# A Helical Minibinder against a COMM Domain-Containing Protein

The target is a COMM domain-containing protein from Parabasalia.

Target sequence: MTAIESFDKNALKNLILRVLAWRVGDVQDLPAQLTESLSITTSETLHVLELICPVLDKIINEEPKSEEEIIPVIKELNSETTKKLATISLSIRDKCISFCSEHSPSLSKVLYHDWNTSMQVATESLGRIARPIASITMRIQPASSGKCLLPPLQSLSMDLSKDMVDALASGFDRLQNQLVKIVQ

Starting binder sequence: SNLAKEIMDKLRKASGSPERIERLMEDLLELFEEKAEENPEFAEEIFEMALAYVQFFKSVFQEVRDELNN

Modelled complex:
Amino acid sequence: MTAIESFDKNALKNLILRVLAWRVGDVQDLPAQLTESLSITTSETLHVLELICPVLDKIINEEPKSEEEIIPVIKELNSETTKKLATISLSIRDKCISFCSEHSPSLSKVLYHDWNTSMQVATESLGRIARPIASITMRIQPASSGKCLLPPLQSLSMDLSKDMVDALASGFDRLQNQLVKIVQ
Amino acid sequence: SNLAKEIMDKLRKASGSPERIERLMEDLLELFEEKAEENPEFAEEIFEMALAYVQFFKSVFQEVRDELNN
């Protein structure tokens, strides 16, 4: 059960508008605020954001004519909540577009990331070996432009070995040191 | 303004090949220099944005590395 399945239409409306305000930079730290106010885990908060963000992308960047065009974007909610979310999203579309139009174009930014570890079992000449694998997902909001008021989120997902994580951490550390000298 | 996408594309191409990471870092620096040369009046802002992205990626991979070593 997702935390928002108990929300009425007004609560869903307020959530959508808060997420939009966060994406355009009017609200800082929305994930932490939601985690605390809803008394849920960080993972559950990220799930809520992943439910709402595609709906915003749809209504701001496209012209959905009916709820039927919005419903396919909504995942992992019960039928009643899915319909409420689609109905409310359609009804507030003009307000959301006006809100985006009042804000300056933004630079691209990373909104959030998540990762976990697992064990990959492999067979080698000396027998079975279990190797740790890190699965990383990042969500990035591209820079806004006149073409797109609220650019849809892009995602990067990678499964990385320990050797790869070590190499990336070291490589980015060295690259950071070079860039600091250029910026200073 | 597509800097994030270009960084992500290069990361995807290099994944699975630890021996190519040093070349990837060189390619990223060249990308940042190229963007700054294309827009000299915004070069400082471009390098500041590049630094912010690099700091973010460094922080993420260091966090994951620390977990894998535990």
């Amino acid at each position: 059960m997702t935390a928002i399945e108990s929300f009425d239409k007004n609560a869903l409306k307020n959530l959508i508008l808060r997420v939009l305000a966060w994406r355009v930079g009017d609200v800082q730290d929305l994930p932490a605020q939601l985690t605390e106010s809803l008394s849920i885990t960080t993972s559950e908060t990220l799930h809520v954001l992943e439910l709402i963000c595609p709906v915003l992308d749809k209504i701001i960047n496209e012209e959905p004519k009916s709820e039927e065009e919005i419903i396919p974007v909504i995942k992992e909610l019960n039928s009643e909540t899915t319909k409420k979310l689609a109905t409310i999203s359609l009804s507030i579309r003009d307000k959301c577009i006006s809100f985006c139009s009042e804000h300056s174009p933004s630079l691209s930014k990373v909104l959030y990331h998540d990762w976990n570890t697992s064990m990959q079992v492999a067979t080698e000449s000396l027998g079975r070996i279990a190797r740790p694998i890190a699965s990383i997902t990042m969500r990035i909001q591209p820079a806004s432009s006149g073409k797109c008021l609220l650019p849809p989120l892009q995602s990067l997902s990678m499964d990385l070995s320990k050797d790869m994580v070590d190499a990336l951490a070291s490589g980015f550390d060295r690259l950071q040191n070079q860039l600091v000298k250029i910026v200073q | 303004s597509n800097l994030a996408k270009e960084i992500m594309d290069k990361l995807r191409k290099a994944s699975g090949s630890p021996e190519r990471i040093e070349r990837l870092m060189e390619d990223l620096l060249e990308l940042f220099e190229e963007k700054a040369e294309e827009n000299p009046e915004f070069a400082e802002e471009i390098f500041e944005m590049a630094l912010a992205y690099v700091q973010f990626f460094k922080s993420v991979f260091q966090e994951v590395r620390d977990e894998l070593n535990n």

The structures described here, and the direction of every change in binding, were predicted by computation; none was confirmed by measurement.

Round 1. Three substitutions were made together in the binder: isoleucine in place of Met8 (helix 1), leucine in place of Phe56 and phenylalanine in place of Arg65 (both helix 3). The variant roughly matched the starting design in silico, so none was kept. Ile8 still met the target's Ile140 and Leu156 but exchanged Ser155 for Gln154. Leu56 lost His113 and Met138, keeping Val110 and gaining Lys109, while Phe65 kept Asp166 and lost Ala169. The smaller side chain at 56 probably covers less of the target, though other contacts shifted too.

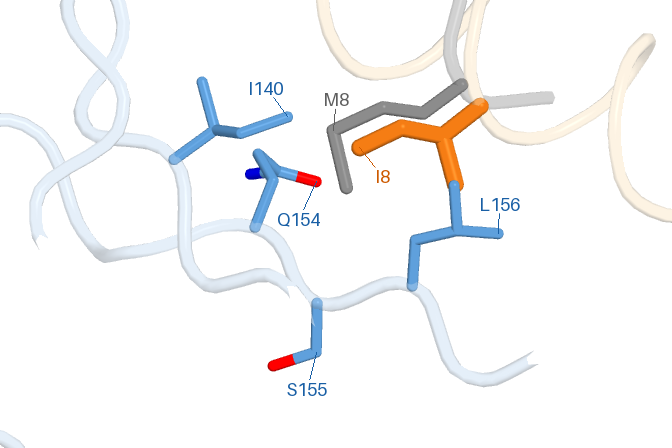
Isoleucine (orange) in place of the binder's Met8 (gray), near the target's Ile140, Gln154, Ser155 and Leu156 (blue). Throughout, dashed lines are the polar contacts of just the one model drawn; only those that persist from model to model count as bonds in the text.

Round 2. The single substitution was leucine in place of Ala4, near the start of helix 1. It outperformed the starting design in silico and became the running best. Ala4 had made only slight contact with the target's Ser108 and Ile140; Leu4 rested firmly against both. The likely reason is size, since leucine offers far more nonpolar surface than alanine. Tyr53 lost a hydrogen bond to Ser108, evidently at no net cost.

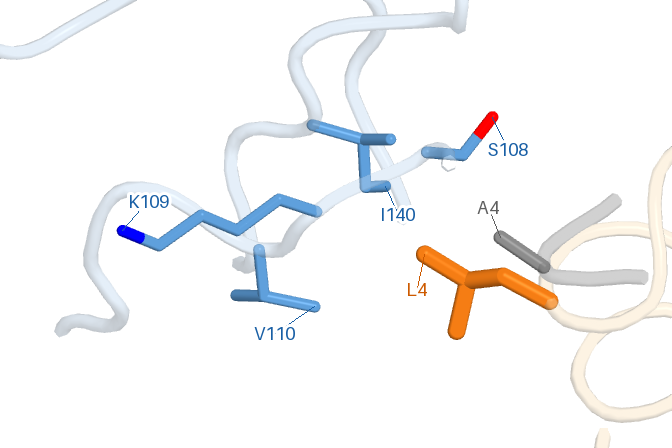
Leucine in place of the binder's Ala4, near the target's Ser108, Lys109, Val110 and Ile140.

Round 3. Serine in place of Glu63, on helix 3, was tried alone. Predicted affinity decreased, and Glu63 stayed. The glutamate had hydrogen-bonded to the target's Trp115; the serine touched that residue without the bond. A shorter side chain with less to offer the tryptophan may account for the loss. Lys58 also gave up its hydrogen bond to the target's Gln176.

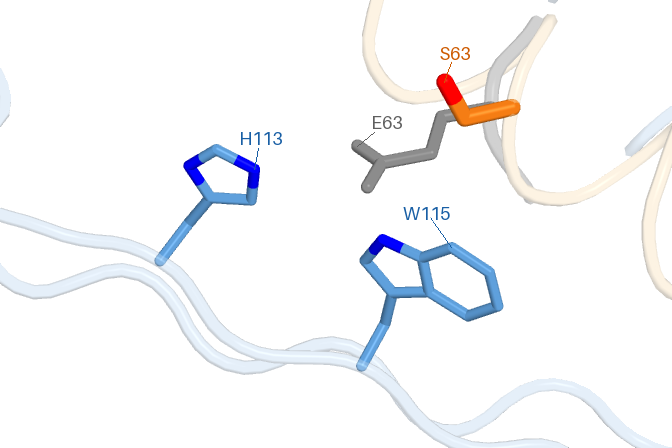
Serine in place of the binder's Glu63, near the target's His113 and Trp115.

Round 4. Methionine in place of Leu29 (helix 2) was paired with leucine in place of Gln55 (helix 3). The pair underperformed the running best in silico and was dropped. Yet Met29 reached more of the target, adding Gln178 and Leu179 to Leu175, and Leu55 still met Gln176. Elsewhere, Met49 lost Leu107 and Lys58 lost its packing against Gln176. These contacts do not clearly explain the decline, and neither substitution can be singled out.

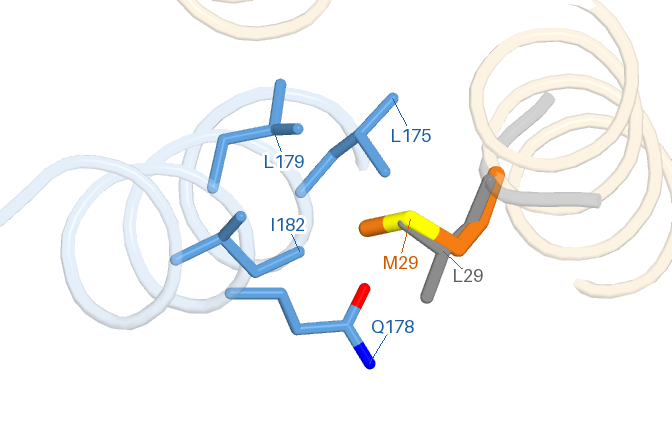
Methionine in place of the binder's Leu29, near the target's Leu175, Gln178, Leu179 and Ile182.

Round 5. Isoleucine in place of Val64, on helix 3, was tested by itself. Predicted affinity held about level with the running best, which was left unchanged. Val64 had met the target's Trp115, Ile136 and Val165; Ile64 kept the first and last. The two side chains are both nonpolar and differ little in size, which probably explains the small effect. Glu63 lost its hydrogen bond to Trp115 here without a clear penalty.

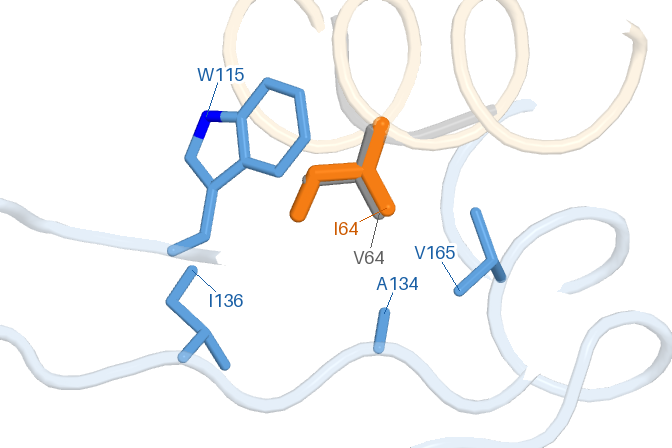
Isoleucine in place of the binder's Val64, near the target's Trp115, Ala134, Ile136 and Val165.

Round 6. The same isoleucine in place of Val64 returned, now with aspartate in place of Asn2, in the leading loop, and histidine in place of Tyr53, on helix 3. Together they outperformed the running best in silico, and all three were carried forward. Asp2 formed a hydrogen bond to the target's Ser108, where Asn2 had made no steady contact. His53 lost Tyr53's hydrogen bond to the backbone of that same serine, and Ile64 kept all three of Val64's neighbors. Because the isoleucine alone had changed little, the gain probably depends on one or both of the other substitutions, but they were not separated.

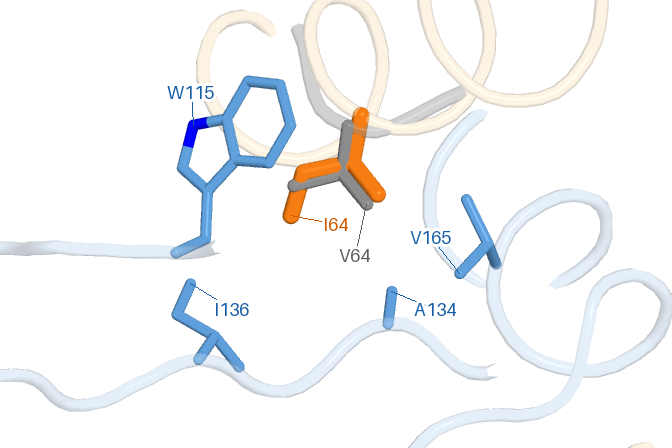
Isoleucine in place of the binder's Val64, with the target's Trp115, Ala134, Ile136 and Val165.

Round 7. Phenylalanine in place of Arg65, on helix 3, was now tried alone. It came out roughly even with the running best, and Arg65 remained. The arginine had lain against the target's Asp166 and Ala169; the phenylalanine kept only Asp166. An aromatic ring beside an acidic residue gains no charge attraction, which may be why the added bulk brought no clear benefit.

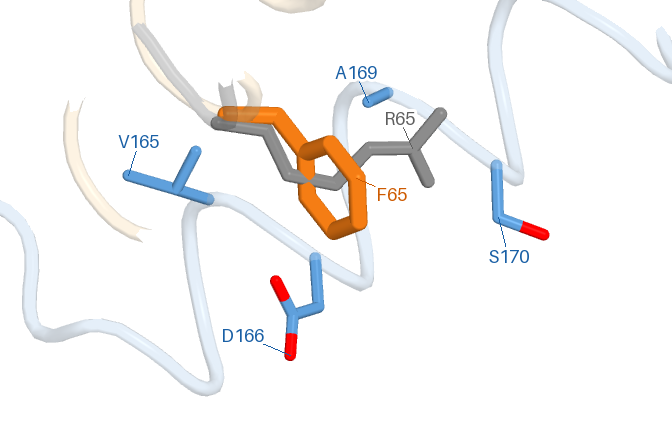
Phenylalanine in place of the binder's Arg65, near the target's Val165, Asp166, Ala169 and Ser170.

Round 8. Proline in place of Lys5 (helix 1) was combined with glutamine in place of Ser15 (the loop between helices 1 and 2). Predicted affinity increased, and both substitutions joined the running best. Lys5 had made no steady contact, whereas Pro5 met the target's Ser108. Gln15 settled against Met158, which Ser15 had only grazed, probably because its side chain is longer. Asp2 also gained Leu107. The two contributions remain unseparated.

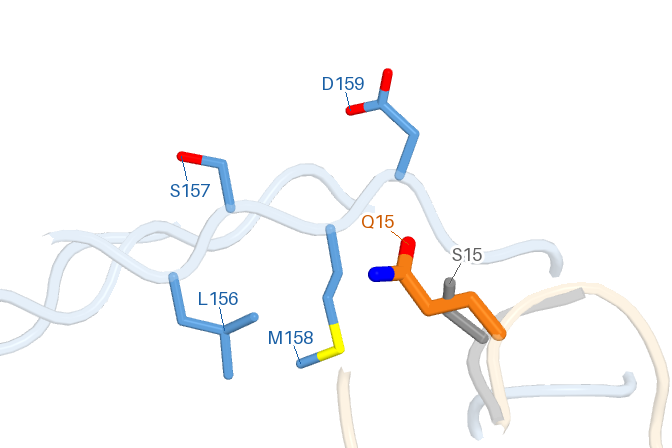
Glutamine in place of the binder's Ser15, near the target's Leu156, Ser157, Met158 and Asp159.

Round 9. The substitutions were tyrosine in place of Met25 (helix 2), with valine in place of Phe47 and histidine in place of Lys58 (both helix 3). The trio performed about as well as the running best and was not adopted. Tyr25 kept the target's Leu175 and gained Arg174, but lost Leu168, Gly171 and Phe172. Val47 lost Leu179, and His58 lost the salt bridge with Asp173 and all contact with Gln176. The contacts alone do not show why so many losses cost so little.

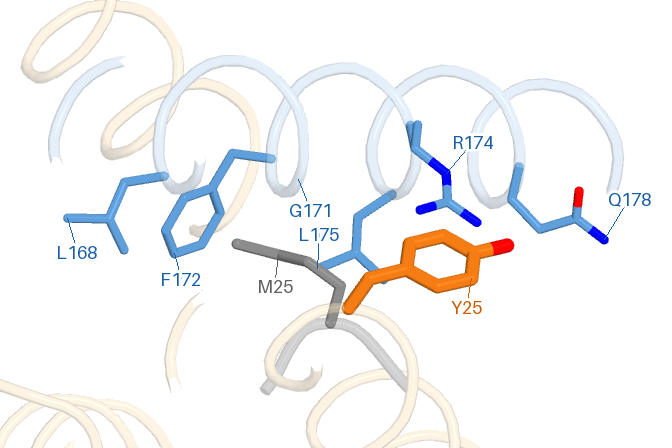
Tyrosine in place of the binder's Met25, near the target's Leu168, Gly171, Phe172, Arg174, Leu175 and Gln178.

Round 10. Tryptophan in place of Gln62, on helix 3, was the only substitution. In silico it was nearly indistinguishable from the running best, which kept its glutamine. Gln62 had made only passing contact with the target's Ala169 and Asp173. Trp62 pressed against both and hydrogen-bonded to the backbone of Ala169. Why this larger contact brought no clear gain is not evident from the model.

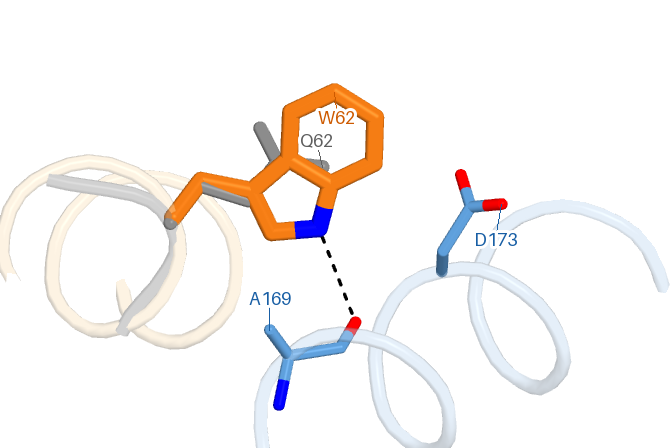
Tryptophan in place of the binder's Gln62, near the target's Ala169 and Asp173.

Round 11. Valine in place of Arg12 (helix 1), asparagine in place of Met25 (helix 2) and valine in place of Glu67 (helix 3) were introduced together. Predicted affinity was essentially unchanged, and none was retained. Val12 lost the hydrogen bond to the backbone of the target's Ser155 but still met Leu156. Asn25 lost Leu168 and Phe172, while Val67 stayed on Trp115. New contacts, including one between Leu24 and Phe172, may have offset these losses.

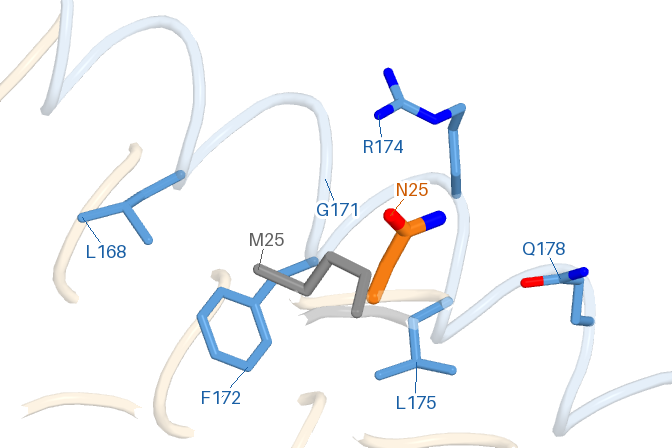
Asparagine in place of the binder's Met25, near the target's Leu168, Gly171, Phe172, Arg174, Leu175 and Gln178.

Round 12. On helix 3, glutamate replaced Phe47 and isoleucine replaced Val54. The pair stayed close to level with the running best, which was not altered. Glu47 lost the target's Leu179 but kept Ile182. Ile54 held all four of Val54's neighbors, Phe172, Leu175, Gln176 and Leu179, as might be expected from two similar nonpolar side chains. Leu11 and Leu28 both lost contact with Phe172.

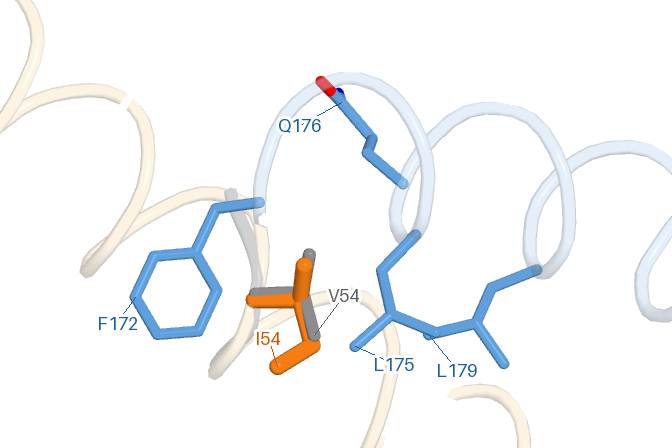
Isoleucine in place of the binder's Val54, near the target's Phe172, Leu175, Gln176 and Leu179.

Round 13. Glutamate in place of Gln15 (loop) came with phenylalanine in place of Lys58 (helix 3). This version also ran about even with the running best, so Gln15 and Lys58 stayed. Glu15 kept the target's Met158 and added a hydrogen bond to the backbone of Asp159. Phe58 gave up the salt bridge with Asp173 and the hydrogen bond to Gln176, but gained Ala169. Its nonpolar contact may have compensated for the lost charge pairing.

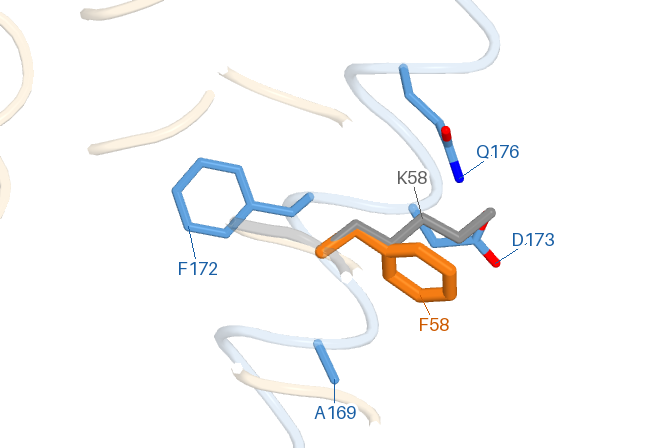
Phenylalanine in place of the binder's Lys58, near the target's Ala169, Phe172, Asp173 and Gln176.

Round 14. Phenylalanine in place of Leu11 (helix 1), tyrosine in place of Phe32 (helix 2) and aspartate in place of Asn69 (helix 3) were tried as a set. Predicted affinity decreased, and the set was rejected. Phe11 added the target's Met158 to Leu156 and Phe172, but Tyr32 lost Leu179. Asp69 formed a salt bridge with Lys162 while sitting near the like-charged Asp166, a repulsion that may have contributed. Which substitution did the harm cannot be told.

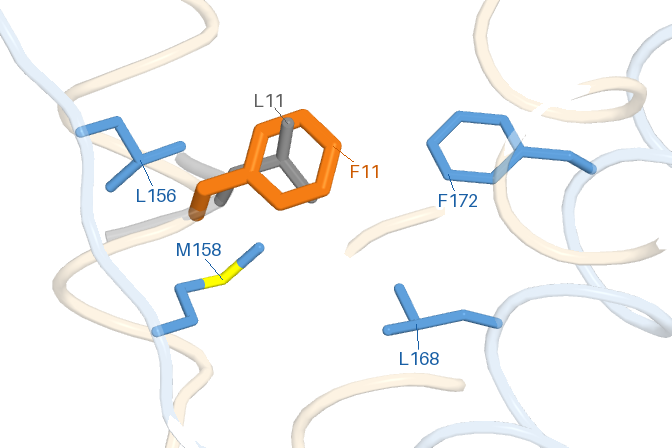
Phenylalanine in place of the binder's Leu11, near the target's Leu156, Met158, Leu168 and Phe172.

Round 15. Glutamate in place of Arg12 (helix 1), phenylalanine in place of Leu24 (helix 2) and arginine in place of Lys58 (helix 3) made up the next set. It neither clearly outperformed nor underperformed the running best, and was set aside. Glu12 lost the hydrogen bond to the backbone of the target's Ser155, and Phe24 gained Phe172. Arg58 preserved the salt bridge with Asp173, as its positive charge would suggest, but not the hydrogen bond to Gln176.

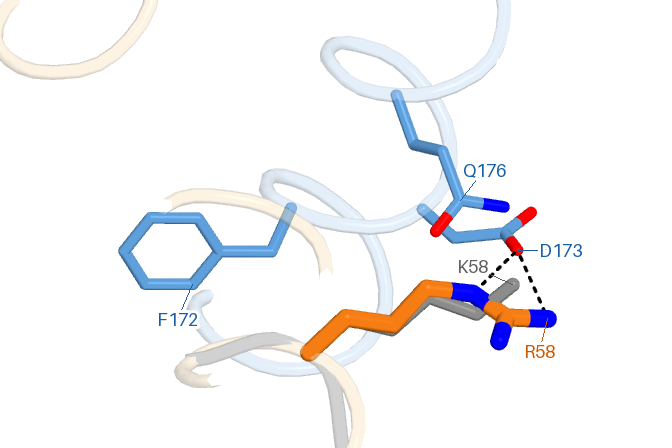
Arginine in place of the binder's Lys58, near the target's Phe172, Asp173 and Gln176.

Round 16. Two helix 3 positions changed: arginine in place of Glu48 and serine in place of Gln62. Predicted affinity again stayed about where it was, and neither substitution was kept. Arg48 rested on the target's Val183 just as Glu48 had. Since that neighbor is nonpolar, the reversed charge probably matters little there. Ser62 made only slight contact with Ala169.

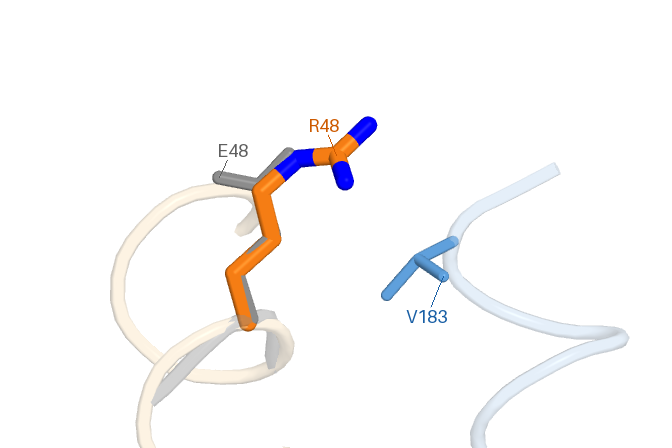
Arginine in place of the binder's Glu48, near the target's Val183.

Round 17. Tyrosine took the place of Leu4, on helix 1, as a single substitution. It underperformed the running best in silico by a wide margin, and Leu4 stayed. Tyr4 still met the target's Ser108, Lys109 and Val110, but Asp2 lost Leu107 and Met25 lost Leu168. Tyrosine's greater bulk and polar hydroxyl may suit this site poorly, though the contacts do not account for so large a drop.

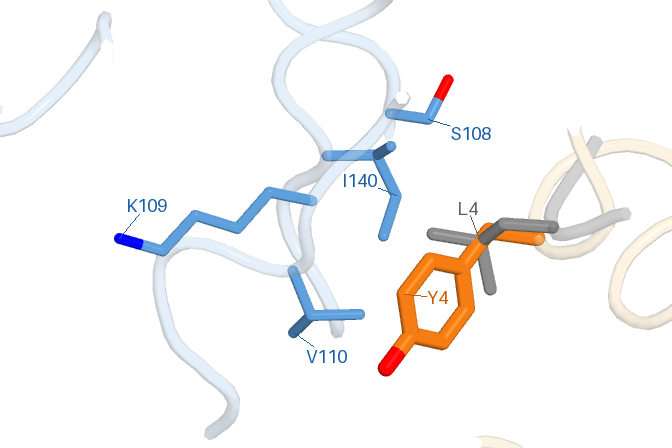
Tyrosine in place of the binder's Leu4, near the target's Ser108, Lys109, Val110 and Ile140.

The best design overall was the one reached in round 8. It carries Asp2, Leu4, Pro5, Gln15, His53 and Ile64, and is predicted to bind far better than the starting design.

Final binder sequence: SDLLPEIMDKLRKAQGSPERIERLMEDLLELFEEKAEENPEFAEEIFEMALAHVQFFKSVFQEIRDELNN

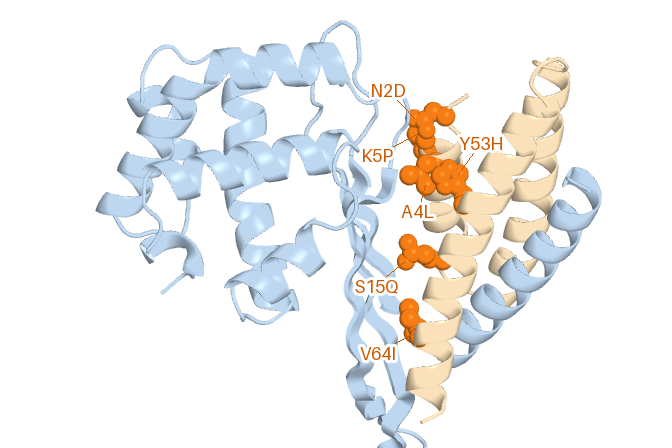
The whole final complex, with the target in pale blue, the binder in pale orange and the side chains that differ from the start as orange spheres.

What this target wants from a binder, as far as the predictions show, is a broad nonpolar face with a well-fitted edge. In the model, Ile21, Met25, Leu28, Leu29 and Phe32 on helix 2, with Leu51, Val54, Phe57 and Phe61 on helix 3, cover much of the target's helical surface around Leu168, Phe172, Leu175 and Leu179. Several of these were never varied, so their importance is inferred from contacts alone.

The clearest lesson is at position 4: the predictions favor leucine over the smaller alanine and, strongly, over tyrosine. Nearby, Asp2 and Pro5 meet the target around Ser108, but each arrived with other substitutions, so its own share is unknown. Glu63 is favored over serine beside Trp115, although its hydrogen bond there seems dispensable, having vanished in rounds 5 and 6 without a predicted loss. Position 64 accepts valine or isoleucine.

Other sites look tolerant. Position 65 took phenylalanine and position 62 took tryptophan with little predicted effect, and position 58 accepted histidine, phenylalanine or arginine within larger sets. The predictions advise against tyrosine at position 4 and serine at 63. They also urge caution with the combinations from rounds 4 and 14, whose individual culprits remain unknown. Added contact alone is a poor guide: Trp62 and Met29 both gained neighbors without a predicted improvement.